Reading an antibody interface with a host attachment protein

The surface our binder covers belongs to a host attachment protein from Gammaproteobacteria. It takes in a stretch of beta strands, several loops and part of a helix near the end of the chain, and it mixes charged side chains with hydrophobic spots and exposed backbone. The binder is an antibody Fv.

The target sequence is: MKKIPTGAWVVVADGTGARLLRNVGKGLNVSLEQVKLVGPKDLAHDGPAGRQPPERSMAEMDEATFAKQLAQRLNAAALKNEFAHLVLVADPQTLGQMRPLLHEETAKRMVEELNKSLFRAPLEEIERALKATW

The starting design is: VH: EVQLVESGGGLIQPGGSLRLSCVVSGFTLSLSHMSWIRQAPGKGLEWVSVIGTRGSTDYADSVKGRFTISRDSSQNTLYLQMNSLRAEDTAVYYCARGYVQLEAWGQGTLVTVSS VL: DIQMTQSPSPLSASVGDRVTITCQASQDIDNELNWYQQKPGKAPKLLIHDASFLQAGVPSRFSGSGSGTDFTFTISSLQPEDIATYYCQQYYDDPLTFGGGTKVEIK

In silico complex, binder last:
């Protein structure tokens, strides 16, 4: 049973957005607060330089592009030493797209990966899901 | 984008009461722990109170029983009700987002307790 | 309550100097310590969390180290805009407590 460290980043994502949460619970308690809500517009500056999406496949490219941009943002934060521990919560497709893109420094900080679609869930439900792995 | 603006400070006699307000924007109030921190003139920082995302509260021993933290999420406002004020409560009062990490702070409101 | 003792205070240094501030906890607090900067007339700003991790946007000349009871905050090359009072803060046990502060001045 893995303990989720106090202060750990808990990133809850799907193909449309991400919530950056932080665990403030001590010991085995998980108590989450939301630090930031991230949408595709918030990551656009890290996407293709100055290019507009292709007109024909925007929805399909948007989801894959979002997962890539999110992984790149997490990698940049890890390389800048901005967080110690990471929990990643996402649907299987988003996790599958992100996992091969995570830098070694991001992967080292990963304490838990949860295959659940919880992006729109209230904090209490996310807390229960993380505790259920104990 | 995150802003916190305190108000409600002023001069009050010992034994009096004040209510401080903190209006927030740029984040969802009910999804963060929120704290009050105070700083007496020329002195250091002292944590005063916190309200959690589920409404649980805690207080420094020096204010417990006299101060009440609350919030109104529909108005994006955090409150500190201060009763039975004492001279040693004289300070600039800051609201801050967080508890473990106090990430964003307002600019403070001065409370002076004097005869 | 966990007591946090900072030294030195005050501290005078020249632009470009390496500045070191220490913080000692009255008990083992693991790495559960943050550092704040408070410029004159301003609210505090979080710089370092969990002893050694930088908040986003904080210049790399700021760093922190330590665990247990002894912690160090360093400015590798002091700049004029770094004039401030610096506070450590523990969150290992309630209530949250701060060090007494270290005022950094340019001589």
């Amino acid at each position: 049973m893995k303990k989720i460290p106090t202060g750990a980043w808990v990133v809850v994502a799907d193909g449309t957005g991400a919530r950056l949460l932080r665990n403030v619970g001590k010991g085995l308690n998980v108590s989450l607060e939301q630090v930031k809500l991230v949408g595709p517009k918030d990551l656009a500056h890290d996407g293709p330089a100055g290019r507009q999406p292709p007109e024909r496949s925007m929805a399909e490219m948007d989801e894959a592009t979002f997962a890539k941009q999110l992984a790149q943002r997490l990698n940049a934060a890890a390389l800048k030493n901005e967080f110690a521990h990471l929990v990643l919560v996402a649907d299987p497709q988003t996790l599958g797209q992100m996992r091969p893109l995570l830098h070694e420094e991001t992967a080292k900080r990963m304490v838990e990966e949860l295959n659940k679609s919880l992006f729109r869930a209230p904090l209490e439900e996310i807390e229960r899901a993380l505790k259920a792995t104990w | 984008e995150v802003q916190l603006v305190e108000s409600g400070g002023g001069l009050i006699q010992p034994g009096g009461s004040l209510r401080l307000s903190c209006v927030v924007s740029g984040f969802t109030l009910s999804l963060s722990h929120m704290s009050w921190i105070r700083q007496a003139p020329g002195k250091g920082l002292e944590w005063v109170s916190v309200i959690g995302t589920r409404g649980s509260t805690d207080y420094a021993d020096s204010v417990k029983g006299r101060f009440t933290i609350s919030r109104d999420s529909s108005q994006n406002t955090l409150y500190l009700q201060m009763n039975s004020l004492r001279a040693e409560d004289t300070a600039v009062y800051y609201c801050a987002r967080g508890y473990v990490q106090l990430e964003a702070w307002g600019q403070g409101t001065l409370v002076t307790v004097s005869s | 309550d966990i007591q946090m003792t900072q030294s030195p205070s005050p501290l005078s240094a020249s632009v470009g100097d390496r500045v070191t501030i220490t913080c000692q906890a009255s008990q083992d607090i693991d790495n559960e310590l943050n550092w704040y900067q408070q410029k004159p007339g301003k609210a505090p700003k979080l710089l370092i969390h969990d002893a050694s991790f930088l908040q986003a946007g904080v210049p790399s000349r700021f760093s922190g180290s330590g665990s247990g009871t002894d912690f160090t905050f360093t400015i590798s090359s002091l700049q004029p805009e770094d004039i401030a009072t610096y506070y450590c803060q523990q969150y290992y046990d309630d209530p949250l407590t701060f060090g007494g502060g270290t005022k950094v001045e340019i001589k």

Every structure and outcome here is inferred from computational prediction, and none is measured. Numbering is sequential along each chain. Binder residues are marked heavy or light, and all others belong to the target. Each trial makes its swaps in the incumbent, the best design so far.

Should we worry about light H49Y? Yes, binding is predicted to worsen greatly. This framework histidine hydrogen-bonds to the backbone of target E82, and with tyrosine the antibody can no longer be placed reliably. The larger ring may not fit against that loop. We keep the starting design.

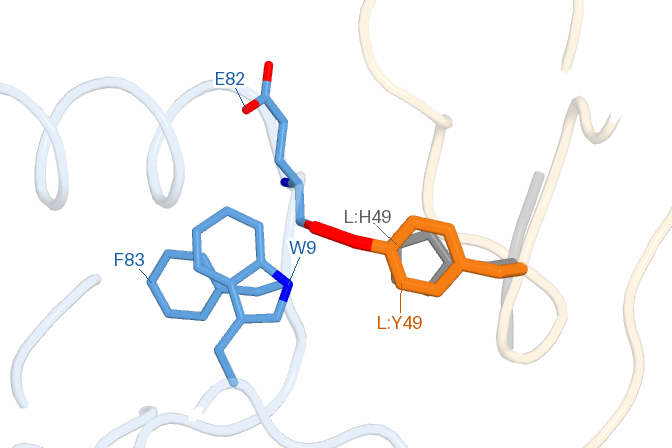
Light H49Y is shown near target W9, E82 and F83, with the old side chain gray, the new one orange and target residues blue. Dashes in these pictures mark polar contacts in a single prediction; some don't hold up in repeat predictions, and the text doesn't count them.

How would you rate heavy R54N with light D93E? Neutral, most likely, so the incumbent stays. In CDR-H2, asparagine gives up the arginine's contact with E124 and its salt bridge to E127, while light 93 only grazes K26 either way. Light Y92 also loses its bond to K26. Gains elsewhere may compensate, as heavy T53 reaches L32 and L123 and light D94 pairs with K26.

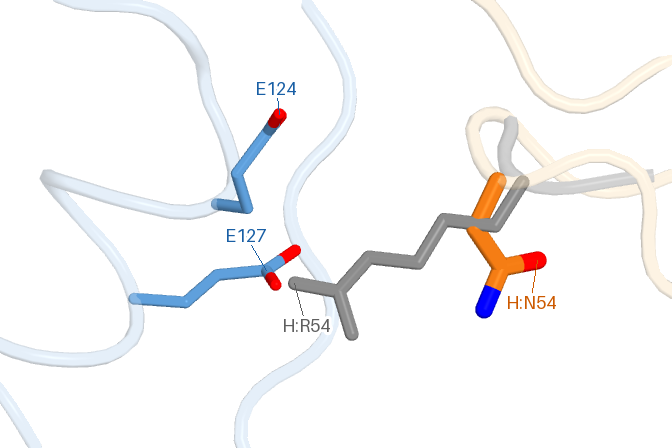
Heavy R54N is shown with target E124 and E127.

What does heavy T53I do to recognition of the target? Recognition is predicted to suffer, and the swap is dropped. This CDR-H2 threonine rests against E33, whereas isoleucine only brushes L32 and L123. A small side chain with a hydroxyl probably suits the glutamate better than a bulkier, greasy one.

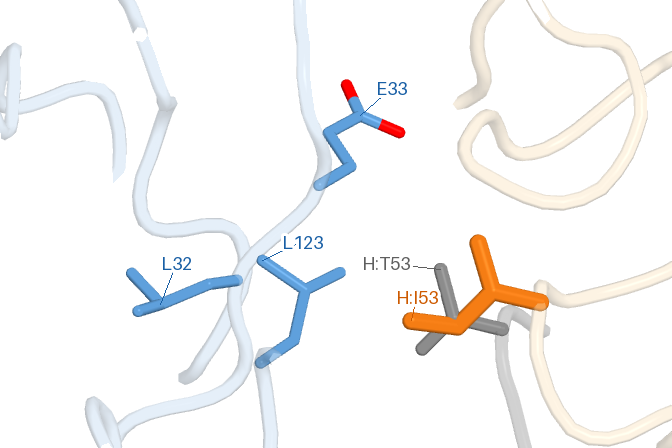
Heavy T53I is shown with target L32, E33 and L123.

How is binding affected by heavy R97D with light L54E? Negatively, the prediction says, so neither is kept. In CDR-H3, the arginine skims V35, while aspartate forms a salt bridge with K36, which also meets heavy V2, F27 and S32. Light 54 keeps its backbone bond to N81. The added contacts do not explain the decline.

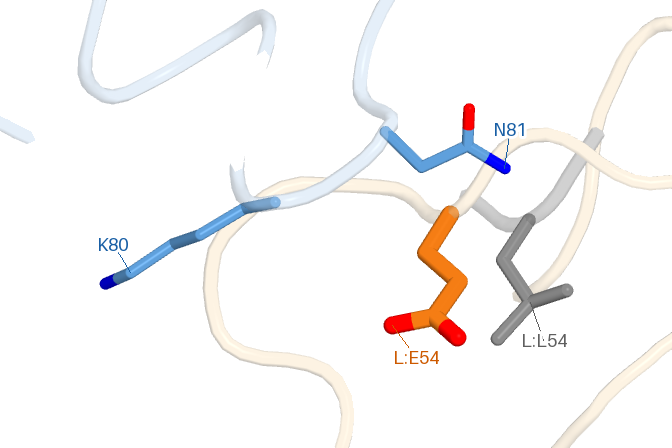
Light L54E is shown with target K80 and N81.

Would light Y92P with light D94G be preferred over the incumbent? No, neither design is predicted to bind better, and the incumbent stays. Proline loses the backbone hydrogen bond from light 92 to K26, and light 94 has no lasting contact before or after. That CDR-L3 bond appears dispensable.

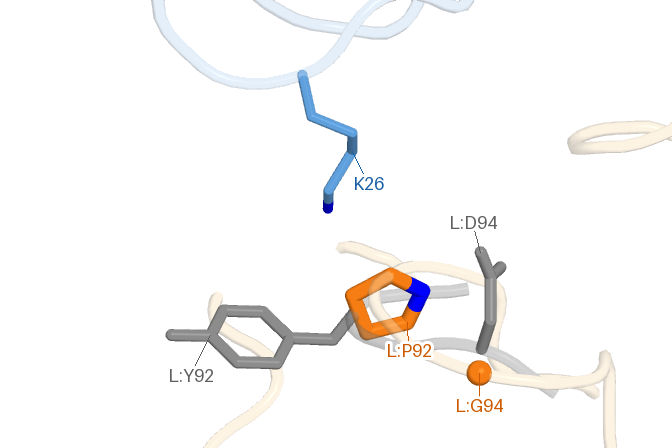
Light Y92P and light D94G are shown with target K26.

Is heavy H33K with light F53M expected to increase affinity? No, a large decrease is expected, and we discard both. Heavy H33 in CDR-H1 hydrogen-bonds to target E33 through backbone and side chain, while light F53 in CDR-L2 lies against N81, F83 and A84. With both rings replaced by flexible chains, no convincing arrangement emerges. Either swap could be responsible.

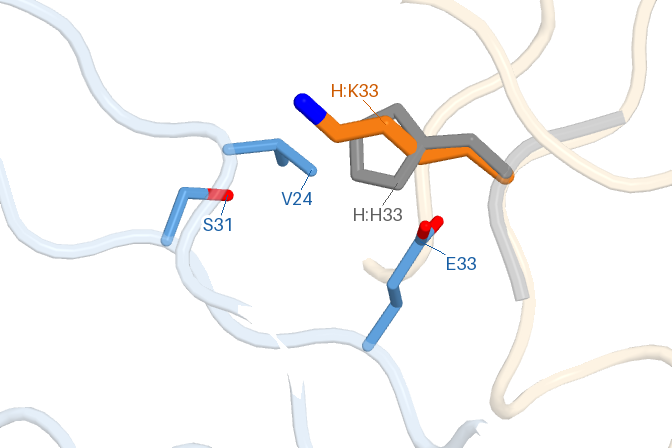
Heavy H33K, laid onto the earlier design's pose, is shown with target V24, S31 and E33.

Should we worry about heavy E103F with light L54V? No, binding is predicted to improve, and this becomes the incumbent. The CDR-H3 glutamate has a salt bridge to R22 but sits close to the negative E33. Phenylalanine settles against V35, and heavy R97 gains a hydrogen bond to the Q34 backbone. Light 54 holds N81 as before. Trading repulsion for hydrophobic contact plausibly helps, though the valine may contribute too.

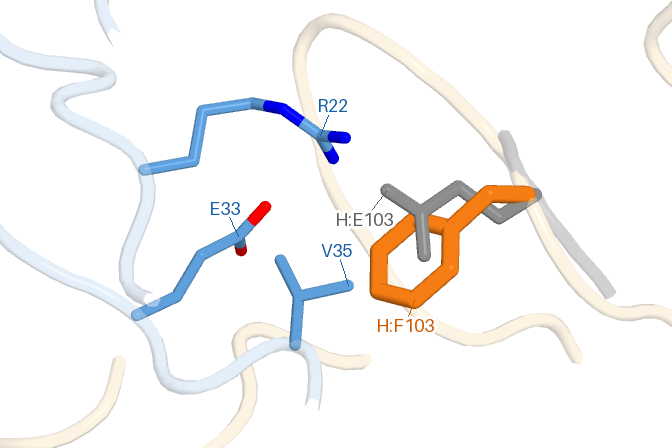
Heavy E103F is shown with target R22, E33 and V35.

How would you rate heavy R54Q with light F53L? Harmful, most likely, so the pair is left behind. Glutamine still touches E124 but loses the arginine's salt bridges, which in this incumbent reach E124 and E127. Leucine keeps the phenylalanine's neighbours, N81, F83 and A84. Lost charge is a tempting explanation, but the earlier pair containing heavy R54N is tolerated, so the missing ring may matter as well.

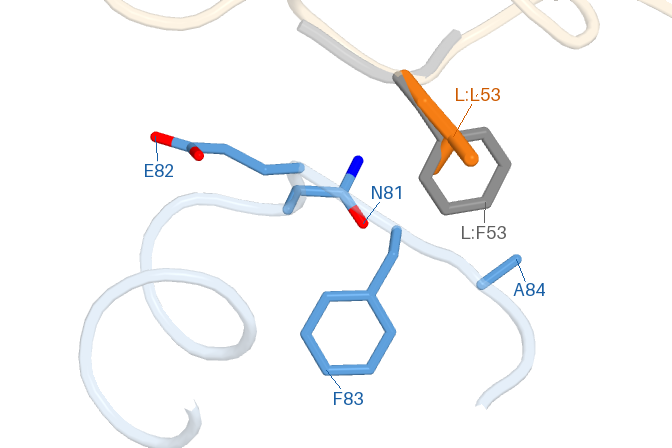
Light F53L is shown with target N81, E82, F83 and A84.

What do light V54L and light D93N do to recognition? It is predicted to suffer, so light V54 and D93 remain. The backbone bond from light 54 to N81 persists, as does the faint contact of light 93 with K26. These unchanged contacts leave the result unexplained.

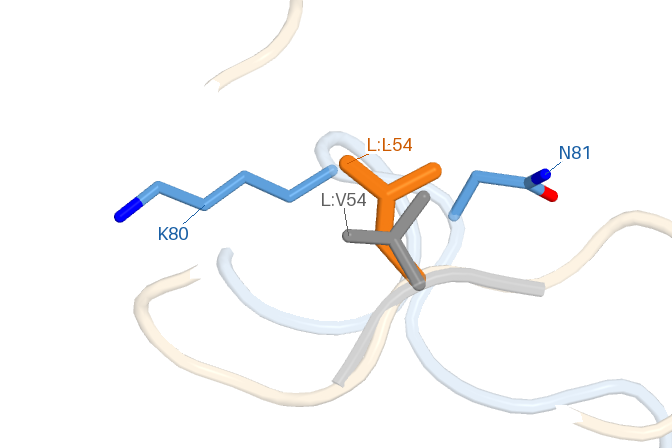
Light V54L is shown with target K80 and N81.

How is binding affected by heavy G98P? Negatively, by prediction, and glycine stays. This CDR-H3 glycine hardly reaches E33, while proline presses against R22 and E33, and heavy H33 and light H49 pick up contacts. However, heavy R97 loses its hydrogen bonds to the backbone of Q34 and V35, and heavy Q101 loses its bond to R22. Rigid proline probably distorts the loop that presents them.

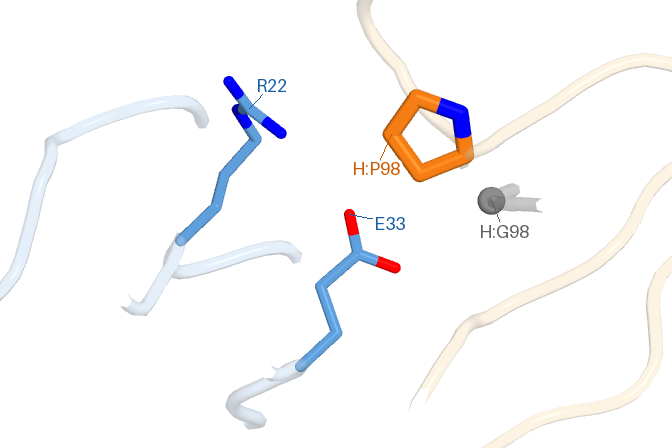
Heavy G98P is shown with target R22 and E33.

Would heavy L31F with light Y92N be preferred? No, the incumbent is predicted to bind far better. Heavy L31 in CDR-H1 pairs backbone to backbone with Q34 and nestles against Q34 and L123, while light Y92 bonds to K26. The variant has no dependable placement. Since light 92 has tolerated proline, suspicion leans toward the bulky ring at heavy 31.

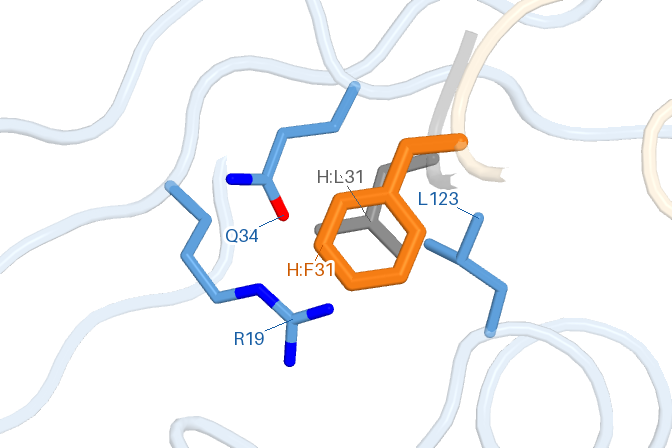
Heavy L31F is shown with target R19, Q34 and L123.

Is heavy L31P with heavy S32T expected to raise affinity? No, a steep fall is expected, and neither is kept. The serine has only glancing contact with E33 and Q34, but the leucine holds Q34 and L123, and the variant's position on the target becomes uncertain. Proline restricts the backbone and may spoil the pairing with Q34, although threonine could share the blame.

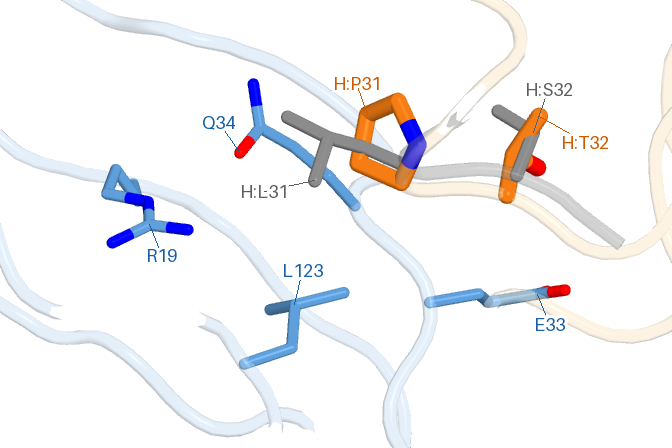
Heavy L31P and heavy S32T are shown with target R19, E33, Q34 and L123.

Should we worry about heavy H33Y with heavy T53D? Yes, predicted binding is far worse, and the incumbent stands. Both original residues contact target E33, and the histidine also touches V24. The variant yields no trustworthy complex. An aspartate beside E33 could be repelled, but this trial alone cannot separate the swaps.

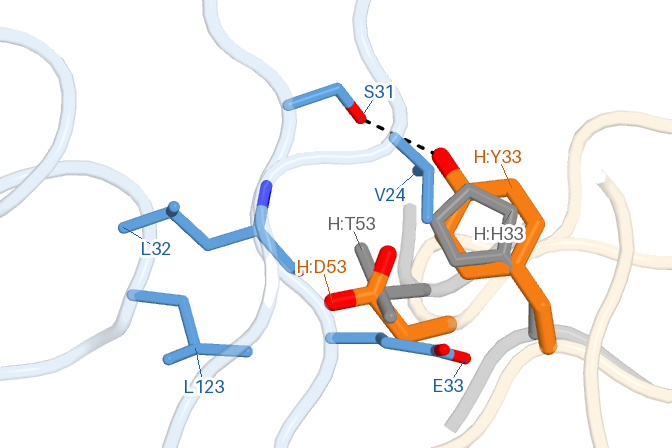
Heavy H33Y and heavy T53D are shown with target V24, S31, L32, E33 and L123.

How would you rate heavy L31F with light S52G? Very harmful, most likely, so both are dropped. The leucine grips Q34 and L123, and the CDR-L2 serine bonds through its backbone to N81. Without them, the antibody finds no clear seat. Glycine might loosen its loop, but heavy L31F recurring in a large loss strengthens the case against it.

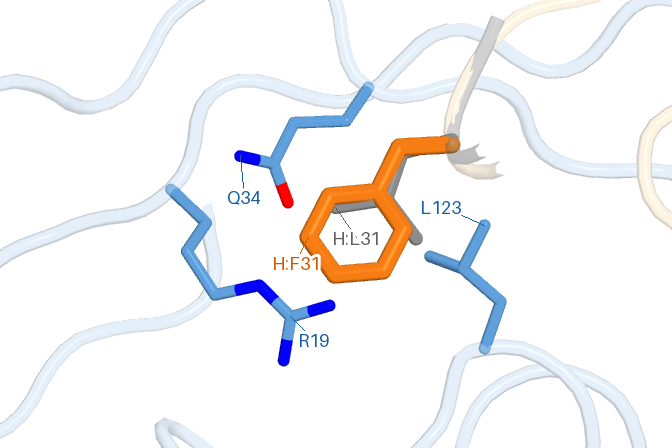
Heavy L31F is shown beside target R19, Q34 and L123.

What do heavy L31Q and light Y92D do to recognition? It is predicted to suffer badly, and we keep neither. Glutamine preserves the leucine's backbone bond and its contacts with Q34 and L123. Aspartate lets go of K26, and heavy F103 gains contact with E33. The contacts do not account for so large a drop, though a polar amide may be a poor partner for L123.

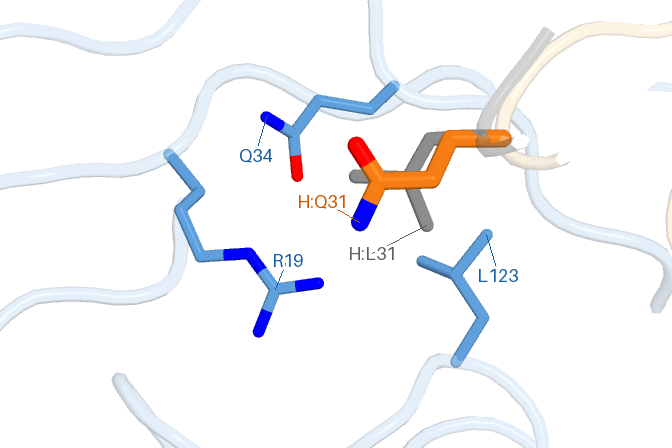
Heavy L31Q is shown with target R19, Q34 and L123.

How is binding affected by heavy H33Y alone? Positively, the prediction says, giving us a new incumbent. Tyrosine retains the contacts with target V24 and E33 and the backbone bond to E33. Its side-chain hydrogen bond goes to target S31 in place of E33, so its longer reach seems useful. This also points to heavy T53D as the source of the earlier pair's loss.

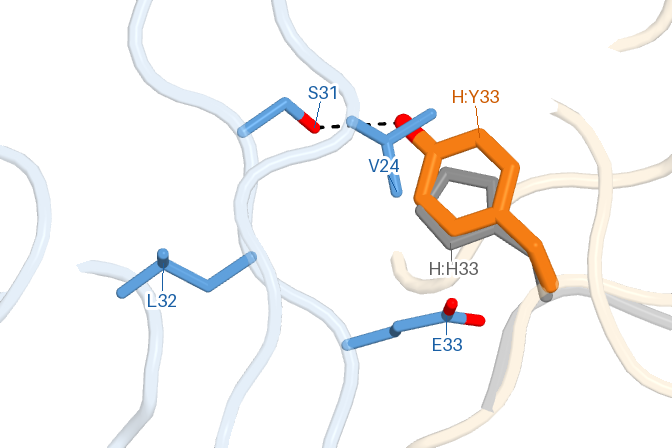
Heavy H33Y is shown with target V24, S31, L32 and E33.

Is light Y91F with light L96V expected to increase affinity? Yes, an increase is expected, and both CDR-L3 swaps are kept. Phenylalanine rests on T6 and bonds through its backbone to K26, just as tyrosine does, while light 96 has no stable contact in either form. Light E32 gains a salt bridge to K2, and light Y92 loses its bond to K26. A subtle repositioning may be at work, but neither swap can be credited alone.

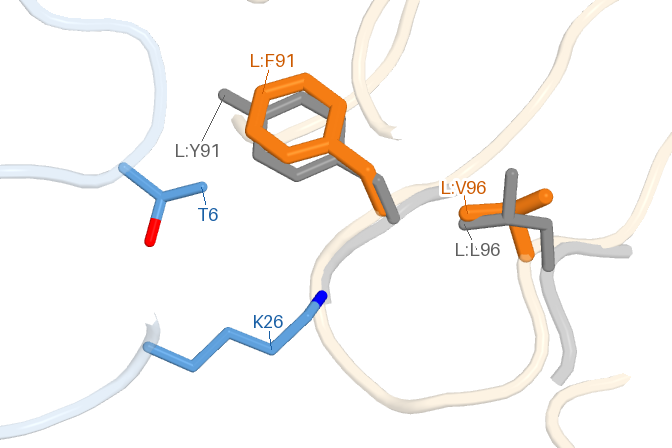
Light Y91F and light L96V are shown with target T6 and K26.

The best design overall carries heavy H33Y and E103F together with light L54V, Y91F and L96V. It is predicted to bind far better than the start, with a confidently modelled interface.

Its sequence is: VH: EVQLVESGGGLIQPGGSLRLSCVVSGFTLSLSYMSWIRQAPGKGLEWVSVIGTRGSTDYADSVKGRFTISRDSSQNTLYLQMNSLRAEDTAVYYCARGYVQLFAWGQGTLVTVSS VL: DIQMTQSPSPLSASVGDRVTITCQASQDIDNELNWYQQKPGKAPKLLIHDASFVQAGVPSRFSGSGSGTDFTFTISSLQPEDIATYYCQQFYDDPVTFGGGTKVEIK

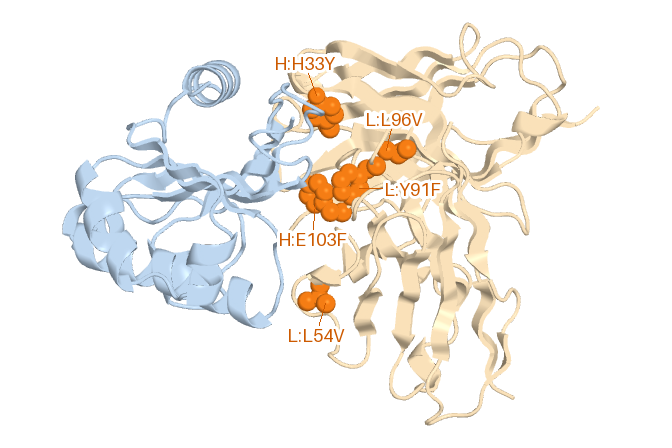
The whole final complex is shown with the target pale blue, the binder pale orange and side chains that differ from the start as orange spheres.

So what does this target want from a binder? Along its strands, the predictions favor leucine at heavy 31 against Q34 and L123, tyrosine at heavy 33 reaching V24, S31 and E33, and a small, uncharged threonine at heavy 53. In CDR-H3 they favor glycine at heavy 98, with heavy R97 bonding to the target backbone and heavy Q101 to R22. The favored design also sets hydrophobic heavy F103 against R22 and V35. Heavy R54 complements the acidic E124 and E127, though it may not be essential.

On the target's loops, the predictions favor keeping light H49, S52, F53 and V54 along N81 to A84, where they supply hydrogen bonds involving backbone and an aromatic face. Light F91 covers T6, and the acidic light E32 and D94 meet K2 and K26. Much of this rests on paired swaps or on modelled contacts alone.

The predictions argue against tyrosine at light 49, isoleucine or aspartate at heavy 53, proline at heavy 98 and, on paired evidence, replacing heavy L31. They also caution against trusting a swap just because it adds contacts.